Scientist: The target is a glutathione binding-like protein from Enterobacterales.

Target sequence: MYTLYYWPGYCSLAAHIVLNWAQAKYTLFKADETYRKSADFLALNPSGTVPVLNISTKNQRAHLSQNVAILHFIAQEFPETHLLGDGSILAQAEILRWASYINSDVHKCFTPLLHPERVSGGKSAQILAETSALAMLAKHFTILNNQMKEQNWLVNNQRSIADPYLFVILRWAKMLAVSLDSYPALANFYRSFILDKAVLSALEQEGVSAFE

Starting minibinder: MTYSESLERFEEVLEEIEELMREGKFAIAEVLLSALLARVEQSKDRSKDEELERRREELKERIRRALEEARREQAR

The two are predicted to dock like this:
Amino acid sequence: MYTLYYWPGYCSLAAHIVLNWAQAKYTLFKADETYRKSADFLALNPSGTVPVLNISTKNQRAHLSQNVAILHFIAQEFPETHLLGDGSILAQAEILRWASYINSDVHKCFTPLLHPERVSGGKSAQILAETSALAMLAKHFTILNNQMKEQNWLVNNQRSIADPYLFVILRWAKMLAVSLDSYPALANFYRSFILDKAVLSALEQEGVSAFE
Amino acid sequence: MTYSESLERFEEVLEEIEELMREGKFAIAEVLLSALLARVEQSKDRSKDEELERRREELKERIRRALEEARREQAR
């Protein structure tokens, strides 16, 4: 039995999608900002962030944090999903490289766009941070679009744990009205991805839209 | 945030930058004005409201004039 601590539309949505693909038995815990700052939640994850995966199986009891670690864990627990490629060490490393790139470089570009109030130095500094973030995001989307050319999935043209994280990133771009017109491979990926029944179920369960 | 609220936010930022210019801080104002203009140009009103589009174009023109002034003052 797994419990996913999430907030609607946050990067935890990637883990939610993977749990659905795995047909895992799980429940959801909606962890709002107040709860994430509480002593109870900080005991589960000292960073105060979602996702957190509660693992309560016969042989394991743990709370696992960090989106990429959780995605990797689920893929290993449900190897029939083939979400880590063909099982070779190199294939897994390539998938983790792209997932890590999304997590560390691309995801961070969204902070000043989603939470400009966190930038110190007044409203002018916030605008500068936003403009810089958009320029960096354009460079990242160019890299991701080139990687997606002539294939349906981000890594080695096989569905992997990197794909739902890419989806969440692109969903944030659409929410912020950042156009994908210059990135046709990313746009095509997004349109196909939101047709997946597990993806649609996760969006419905979280009460968020696909931003078609 | 509505597009009208976004325009109000951009207008407030312009006022802050103009105050920096009145304080003689033209180099930093130029950097900030350039960033603001880029941000306004990236923004889009999907409602196709003619009054909001007029406000957007007027704001862009105000920013461009301020940018020209900041550049002139730095060259003096």
């Amino acid at each position: 039995m797994y419990t996913l601590y999430y907030w609607p539309g946050y990067c935890s949505l990637a883990a939610h999608i993977v749990l659905n693909w795995a047909q895992a038995k799980y429940t959801l815990f909606k962890a709002d900002e107040t709860y994430r700052k509480s002593a109870d939640f900080l005991a589960l994850n000292p960073s105060g962030t979602v996702p957190v995966l509660n693992i309560s199986t016969k042989n394991q009891r743990a709370h696992l944090s960090q989106n990429v670690a959780i995605l990797h864990f689920i893929a290993q627990e449900f190897p029939e999903t083939h979400l880590l490629g063909d099982g070779s060490i190199l294939a897994q490393a390539e998938i983790l490289r792209w997932a890590s790139y999304i997590n560390s470089d691309v995801h961070k570009c969204f902070t000043p766009l989603l939470h400009p109030e966190r930038v110190s130095g007044g409203k002018s500094a916030q605008i500068l941070a936003e403009t810089s973030a958009l320029a960096m995001l354009a460079k990242h989307f160019t890299i991701l679009n080139n990687q997606m050319k002539e294939q349906n999935w981000l890594v080695n043209n096989q569905r992997s744990i990197a794909d739902p994280y890419l989806f969440v990133i692109l969903r944030w771009a659409k929410m912020l009205a950042v156009s994908l017109d210059s990135y046709p491979a990313l746009a095509n990926f997004y349109r196909s991805f939101i047709l997946d029944k597990a993806v649609l179920s996760a969006l419905e369960q979280e009460g968020v839209s696909a931003f078609e | 945030m509505t597009y009208s609220e976004s325009l109000e936010r951009f207008e407030e930022v312009l006022e802050e930058i103009e105050e920096l210019m009145r304080e003689g801080k033209f180099a930093i104002a130029e950097v900030l004005l350039s960033a603001l203009l880029a941000r306004v140009e990236q923004s889009k009103d999907r409602s196709k409201d003619e009054e909001l589009e007029r406000r957007r174009e007027e704001l862009k023109e105000r920013i461009r004039r301020a940018l020209e002034e900041a550049r002139r003052e730095q060259a003096r």

Colleague: All structures and outcomes here are computed predictions, with no binding measurements behind them.

Scientist: The first variant makes I28E and R46M in the binder's helix 2 and R56A in helix 3. The starting design has no reliable placement, so the old residues have no assignable contacts. What happens?

Colleague: The modelled interface improves, and this becomes the incumbent. None of the new residues touches the target consistently, so their contacts don't explain the gain.

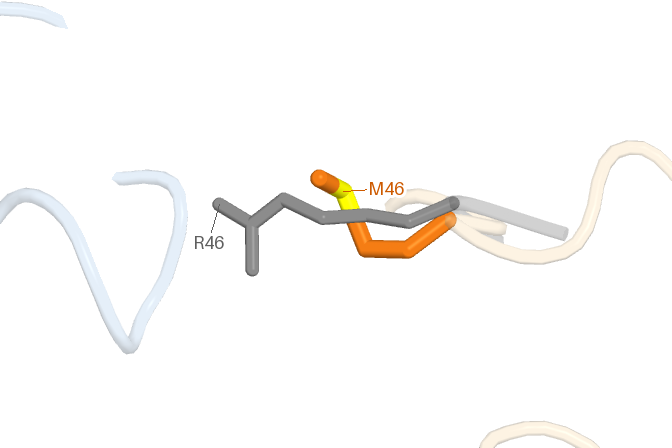
R46M, with the old binder laid onto the new pose; close-ups show old side chains in gray, new in orange and target residues in blue, though none is near enough here. Dashes in these pictures mark polar contacts in a single prediction; the text counts only contacts that most of the models share.

Scientist: What about E12M, I17V and A35E? Binder Glu12 forms a salt bridge with target Lys123, Ile17 grazes target Ser124, and Ala35 packs against target Thr131 with a backbone hydrogen bond.

Colleague: The predicted effect is strongly negative, leaving no reliable placement. Methionine cannot form the salt bridge, and glutamate may be too large for alanine's spot.

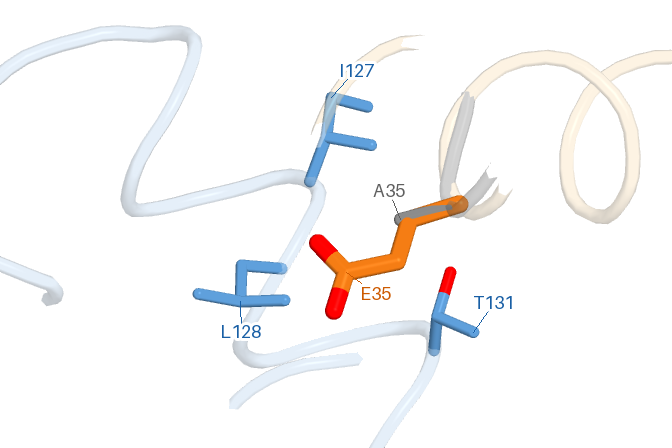
A35E overlaid on the earlier pose, beside target Ile127, Leu128 and Thr131.

Scientist: And R9N, F10M and L32M? Binder Arg9 lies against target Pro116 and pairs with Glu130, Phe10 rests on target Ile127, and Leu32 on target Ser124 and Leu128.

Colleague: The modelled interface deteriorates sharply, and the binder's position becomes uncertain. Asparagine lacks arginine's reach and charge, while flexible methionines may pack less firmly.

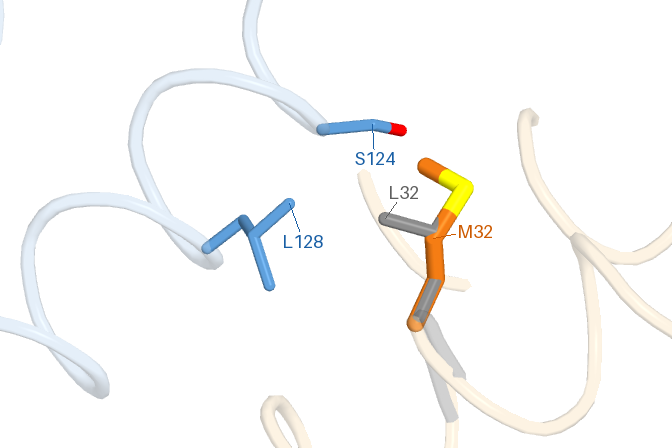
L32M overlaid on the earlier pose, near target Ser124 and Leu128.

Scientist: Suppose E12M comes with V31A and L36E. Besides binder Glu12's bridge to target Lys123, Val31 brushes target Leu128 and Leu36 packs against target Ile127.

Colleague: That is predicted to be very harmful, with no dependable pose. A carboxylate against hydrophobic Ile127 is a plausible cause, though E12M is also suspect.

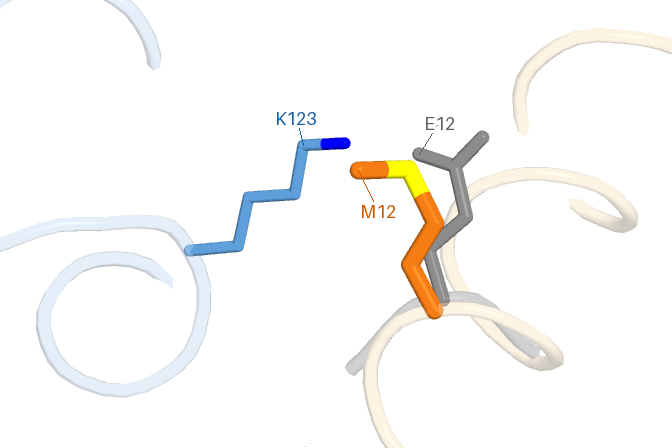
E12M overlaid on the earlier pose, next to target Lys123.

Scientist: How do S6L, L20M and L32V fare? Binder Ser6 and Leu20 have no stable contacts, and Leu32 sits on target Ser124 and Leu128.

Colleague: They are expected to enhance affinity, and all are carried forward. Val32 keeps target Ser124, Met20 grazes it, and Leu6 has no stable partner. Binder Glu12 now packs against target Lys123, and Met46 against target Leu176. The compact valine may let the helices settle closer, but its effect isn't isolated.

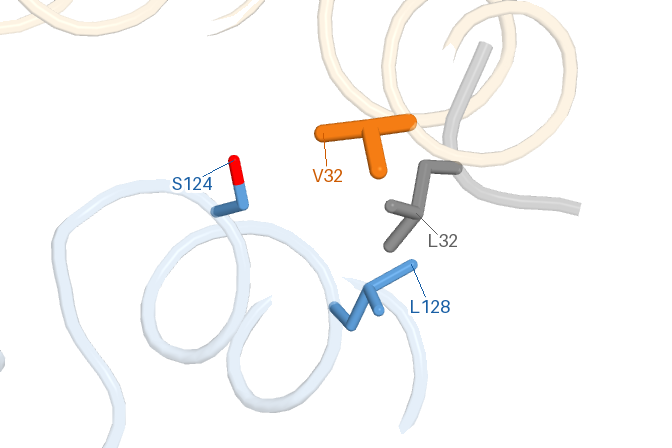
L32V beside target Ser124 and Leu128.

Scientist: Take V31T and S43V, in helix 2. Binder Val31 only skims target Leu128, and Ser43 skims target Ala177.

Colleague: The modelled interface improves greatly, giving a new incumbent. Thr31 still skims, but Val43 packs against Ala177. Binder Met1 gains target Met175 and Leu176, and Tyr3 hydrogen-bonds to the backbone of target Lys174. The added nonpolar packing probably outweighs the losses: binder Glu12's salt bridge and Gln42's contacts with target Leu134 and Leu176.

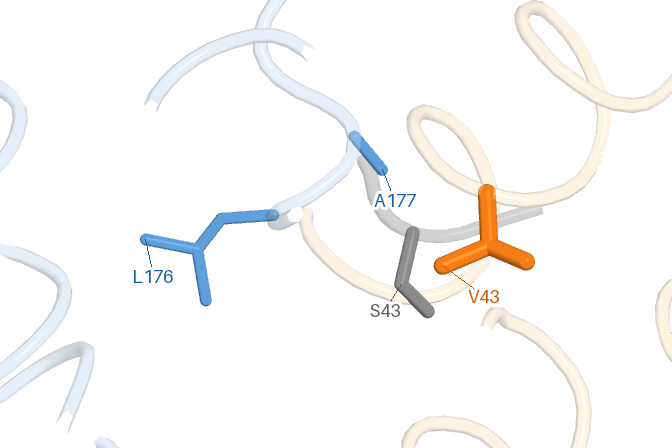
S43V near target Leu176 and Ala177.

Scientist: What of Y3L, F10N and K48L? Binder Tyr3 has that hydrogen bond and lies on target Met175 and Ala177. Phe10 covers target Ile127, and Lys48, in a loop, brushes target Glu212.

Colleague: A large drop in affinity is predicted. Leu3, lacking a hydroxyl, keeps only Ala177, Asn10 hardly reaches Ile127, and Leu48 makes no lasting contact. Binder Met1 loses its packing too. Removing both aromatic rings likely uncovers too much nonpolar surface.

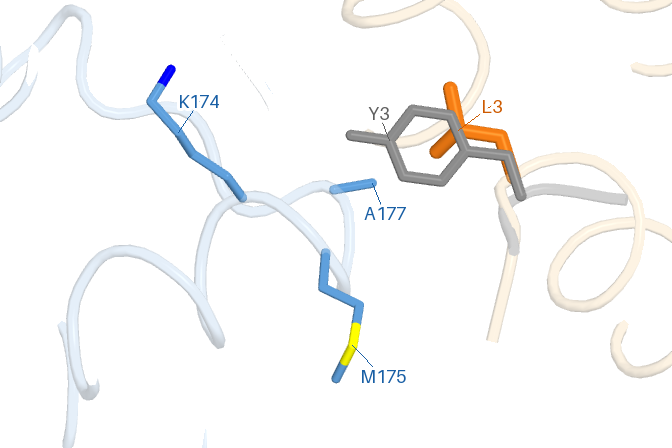
Y3L with target Lys174, Met175 and Ala177.

Scientist: And F10Y with K44R? Binder Phe10 packs on target Ile127, while Lys44 has no regular partner.

Colleague: The pair is predicted to be harmless, but no better, so the incumbent stays. Tyr10 keeps Ile127 and adds a hydrogen bond to target Glu130, Arg44 stays unengaged, and binder Met46 loses target Lys174. The ring seems to matter more than the hydroxyl.

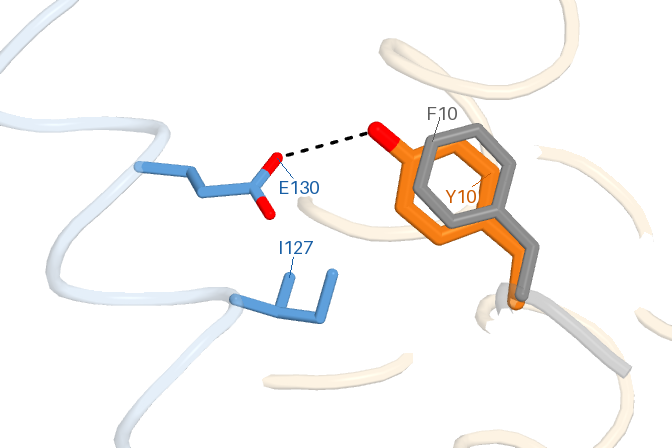
F10Y beside target Ile127 and Glu130.

Scientist: What about R62A and R71Q, in the binder's helix 3? Neither arginine holds a target contact.

Colleague: The predicted effect is neutral, and they aren't kept. The replacements make no steady contact either, which probably explains the tolerance. Binder Met46 again loses target Lys174 at no evident cost.

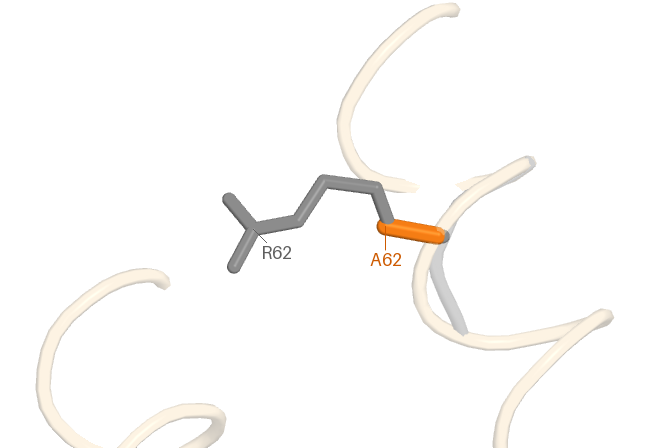
R62A, with no target residue near enough to draw.

Scientist: Consider L6I, I17V and L36F. Binder Leu6 now packs against target Leu176, Ile17 grazes target Ser124, and Leu36 meets target Ile127.

Colleague: The modelled interface deteriorates badly. Each replacement keeps its partner, but binder Met1, Arg39 and Met46 lose target Met175, Leu134 and Lys174, respectively. Altered side-chain shapes may disturb the neighbouring packing even when hydrophobicity is preserved.

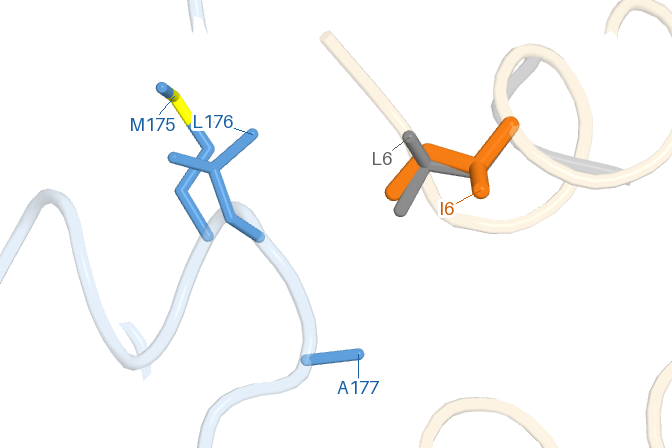
L6I near target Met175, Leu176 and Ala177.

Scientist: And M1S, V13L and V43T? Binder Met1 lies on target Met175 and Leu176, Val13 on target Lys123 and Ile127, and Val43 on target Ala177.

Colleague: These are expected to reduce affinity greatly. Leu13 and Thr43 keep their partners, but Ser1 disengages, and binder Tyr3's hydrogen bond and Leu6's packing go. Serine is probably too short and polar to anchor that end, and new contacts at binder Ala35 and Arg39 don't compensate.

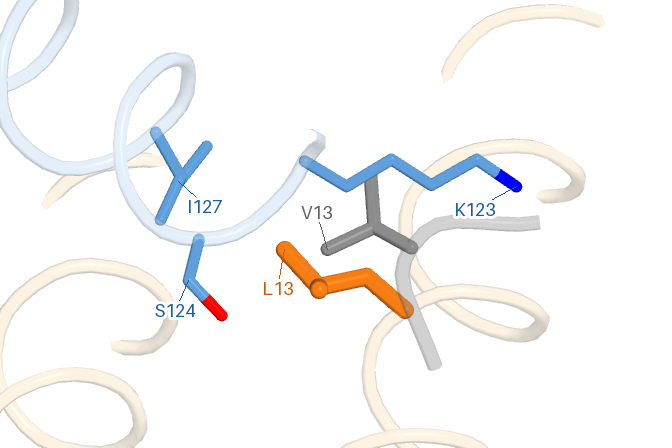
V13L with target Lys123, Ser124 and Ile127.

Scientist: What do R9N and A35G do? Binder Arg9 meets target Pro116 and Glu130, and Ala35 lightly touches target Ile127, Leu128 and Thr131.

Colleague: The predicted effect is negative. Asn9 trades its old contacts for a hydrogen bond to target Lys123, Gly35 loses Leu128, and binder Arg39 leaves target Leu134. The missing charge pair may be responsible, or glycine may loosen the helix.

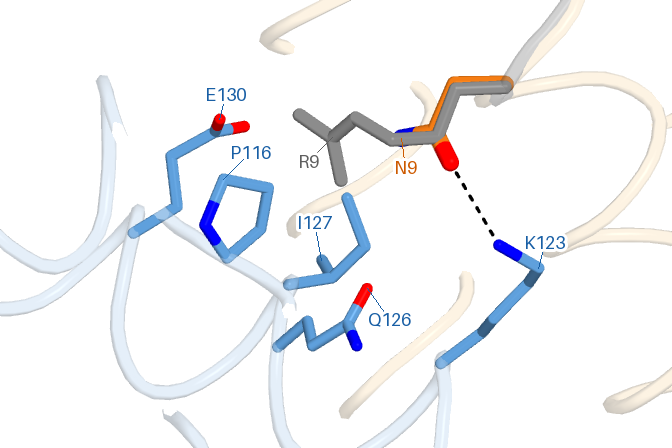
R9N near target Pro116, Lys123 and Glu130.

Scientist: How about L6F, I17A and L36M? Binder Leu6 rests on target Leu176, Ile17 skims target Ser124, and Leu36 packs against target Ile127.

Colleague: The combination is predicted to be harmful. Phe6 keeps Leu176, but Ala17 loses contact, Met36 only brushes Ile127, and binder Met1 comes off the target. Position 6 may need leucine's particular shape for Met1 to fit alongside.

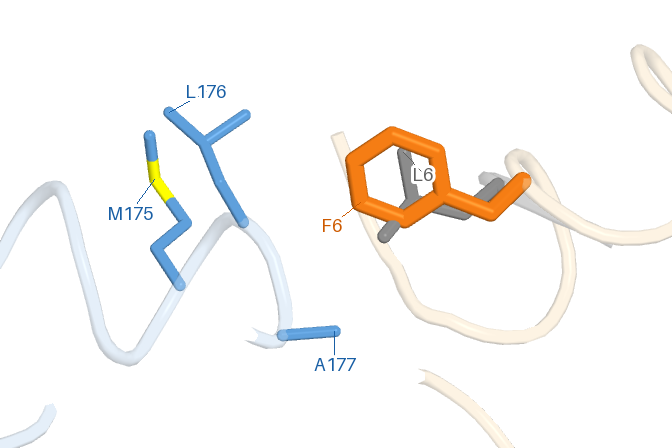
L6F beside target Met175, Leu176 and Ala177.

Scientist: And L6Y, M20H and Q42D? Binder Leu6 contacts target Leu176, Met20 grazes target Ser124, and Gln42 lies against target Ala177.

Colleague: The modelled interface deteriorates severely. All three replacements touch only lightly, and binder Met1's packing and Tyr3's hydrogen bond vanish. A bulky tyrosine and a charged aspartate probably suit this nonpolar patch poorly. Binder Glu12's salt bridge returns, as in several other weaker variants, so it is apparently not enough.

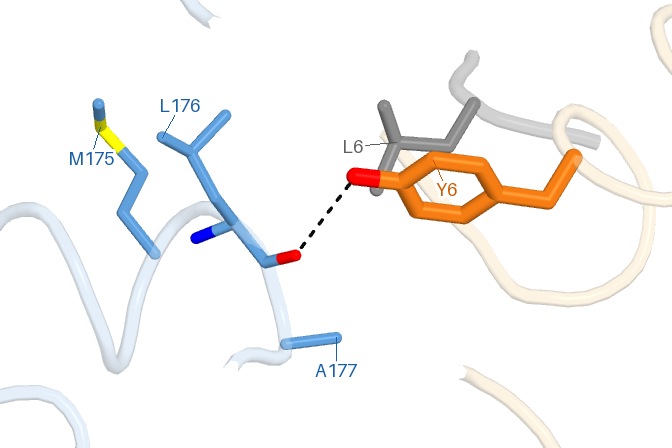
L6Y near target Met175, Leu176 and Ala177.

Scientist: What follows from V13L, Q42S and K48E? Binder Val13 packs on target Lys123 and Ile127, Gln42 on target Ala177, and Lys48 brushes target Glu212.

Colleague: They are expected to reduce affinity. The binder shifts: Leu13 keeps only Ile127, Ser42 adds a hydrogen bond to Ala177's backbone, and Glu48 disengages, perhaps repelled by Glu212. Binder Glu16 and Ile17 reach target Ile127, but Met1 loses its packing and Tyr3 leaves Ala177, seemingly a poor trade.

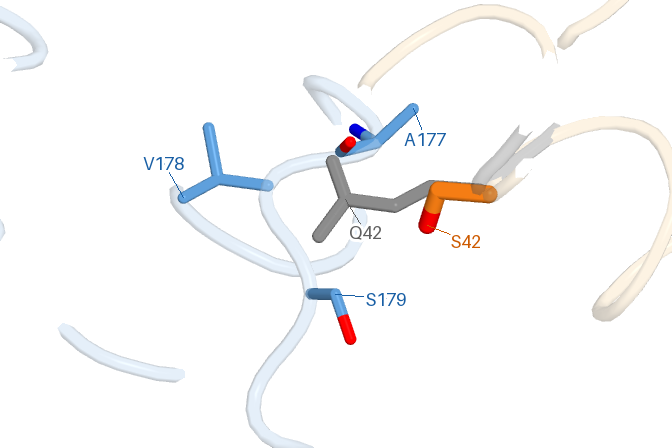
Q42S with target Ala177, Val178 and Ser179, the old binder laid onto the new pose.

Scientist: What about I17R and L36V? Binder Ile17 skims target Ser124, and Leu36 sits on target Ile127.

Colleague: The predicted effect is strongly negative, and no reliable placement remains. Valine may fall short of Ile127, or arginine may clash electrostatically with target Lys123.

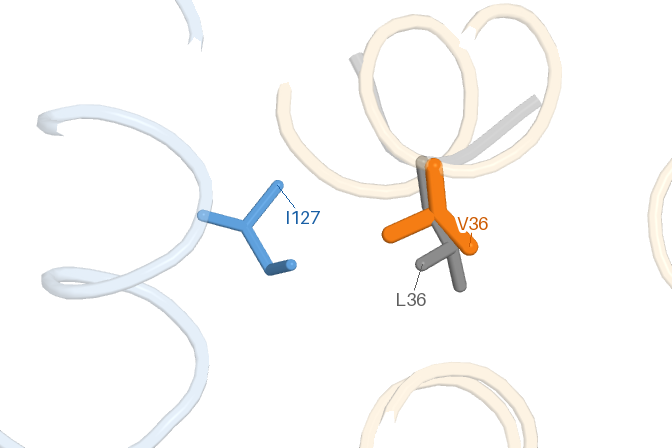
L36V beside target Ile127.

Scientist: And E12Q, M20Y and R39I? Binder Glu12 packs against target Lys123, and Met20 grazes target Ser124. Arg39 pairs with target Glu130, lies on Leu134 and hydrogen-bonds to Leu176's backbone.

Colleague: This is predicted to be very harmful, leaving the pose unresolved. Isoleucine can make neither of arginine's polar interactions, which is a likely reason, though the other substitutions may contribute.

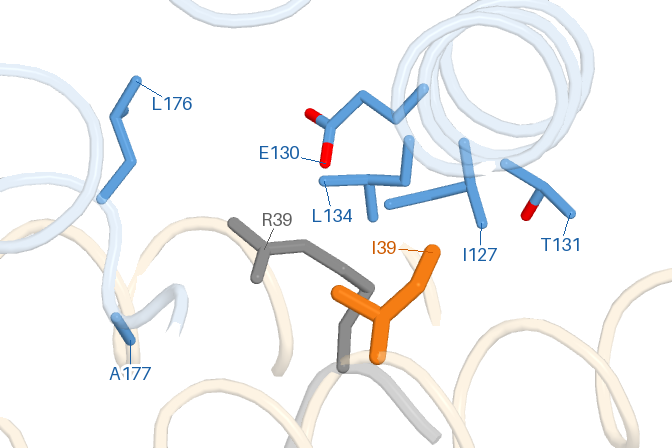
R39I overlaid on the earlier pose, near target Glu130, Leu134 and Leu176.

Scientist: Which design is best overall?

Colleague: The incumbent, carrying S6L, L20M, I28E, V31T, L32V, S43V, R46M and R56A. Its modelled interface is confident and far better than the start.

Final sequence: MTYSELLERFEEVLEEIEEMMREGKFAEAETVLSALLARVEQVKDMSKDEELERRAEELKERIRRALEEARREQAR

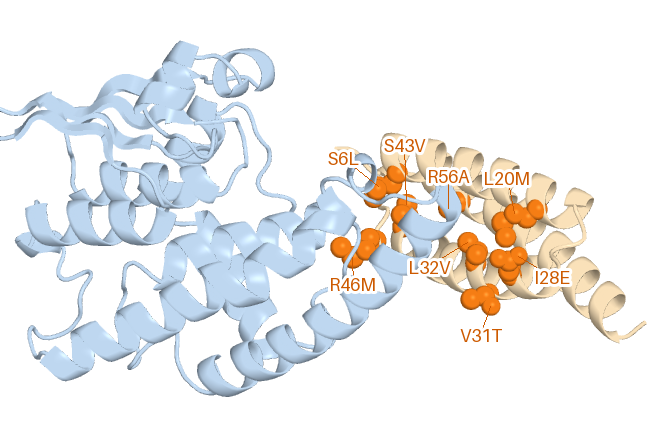
The final complex, with the target pale blue, the binder pale orange and side chains that differ from the start as orange spheres.

Scientist: So what does this target want from a binder?

Colleague: The predictions favor covering two patches. Target Lys174 through Ser179 takes nonpolar packing from binder Met1, Leu6, Val43 and Met46, supported by Gln42 and by Tyr3's ring and hydroxyl. The target helix around Ile127 takes an aromatic ring at binder position 10 and aliphatic Val13, Val32 and Leu36. Binder Glu12 and Glu16 meet target Lys123, with Glu16 also hydrogen-bonding to Ser124. Long, positive side chains at binder positions 9 and 39 pair with target Glu130, and Arg39 links the patches.

The predictions disfavor shortening those arginines, putting small polar residues at binder positions 1 or 10, adding acids at 35, 36 or 42, and reshaping Leu6 or Leu36. Since the substitutions come in groups, each preference is an inference.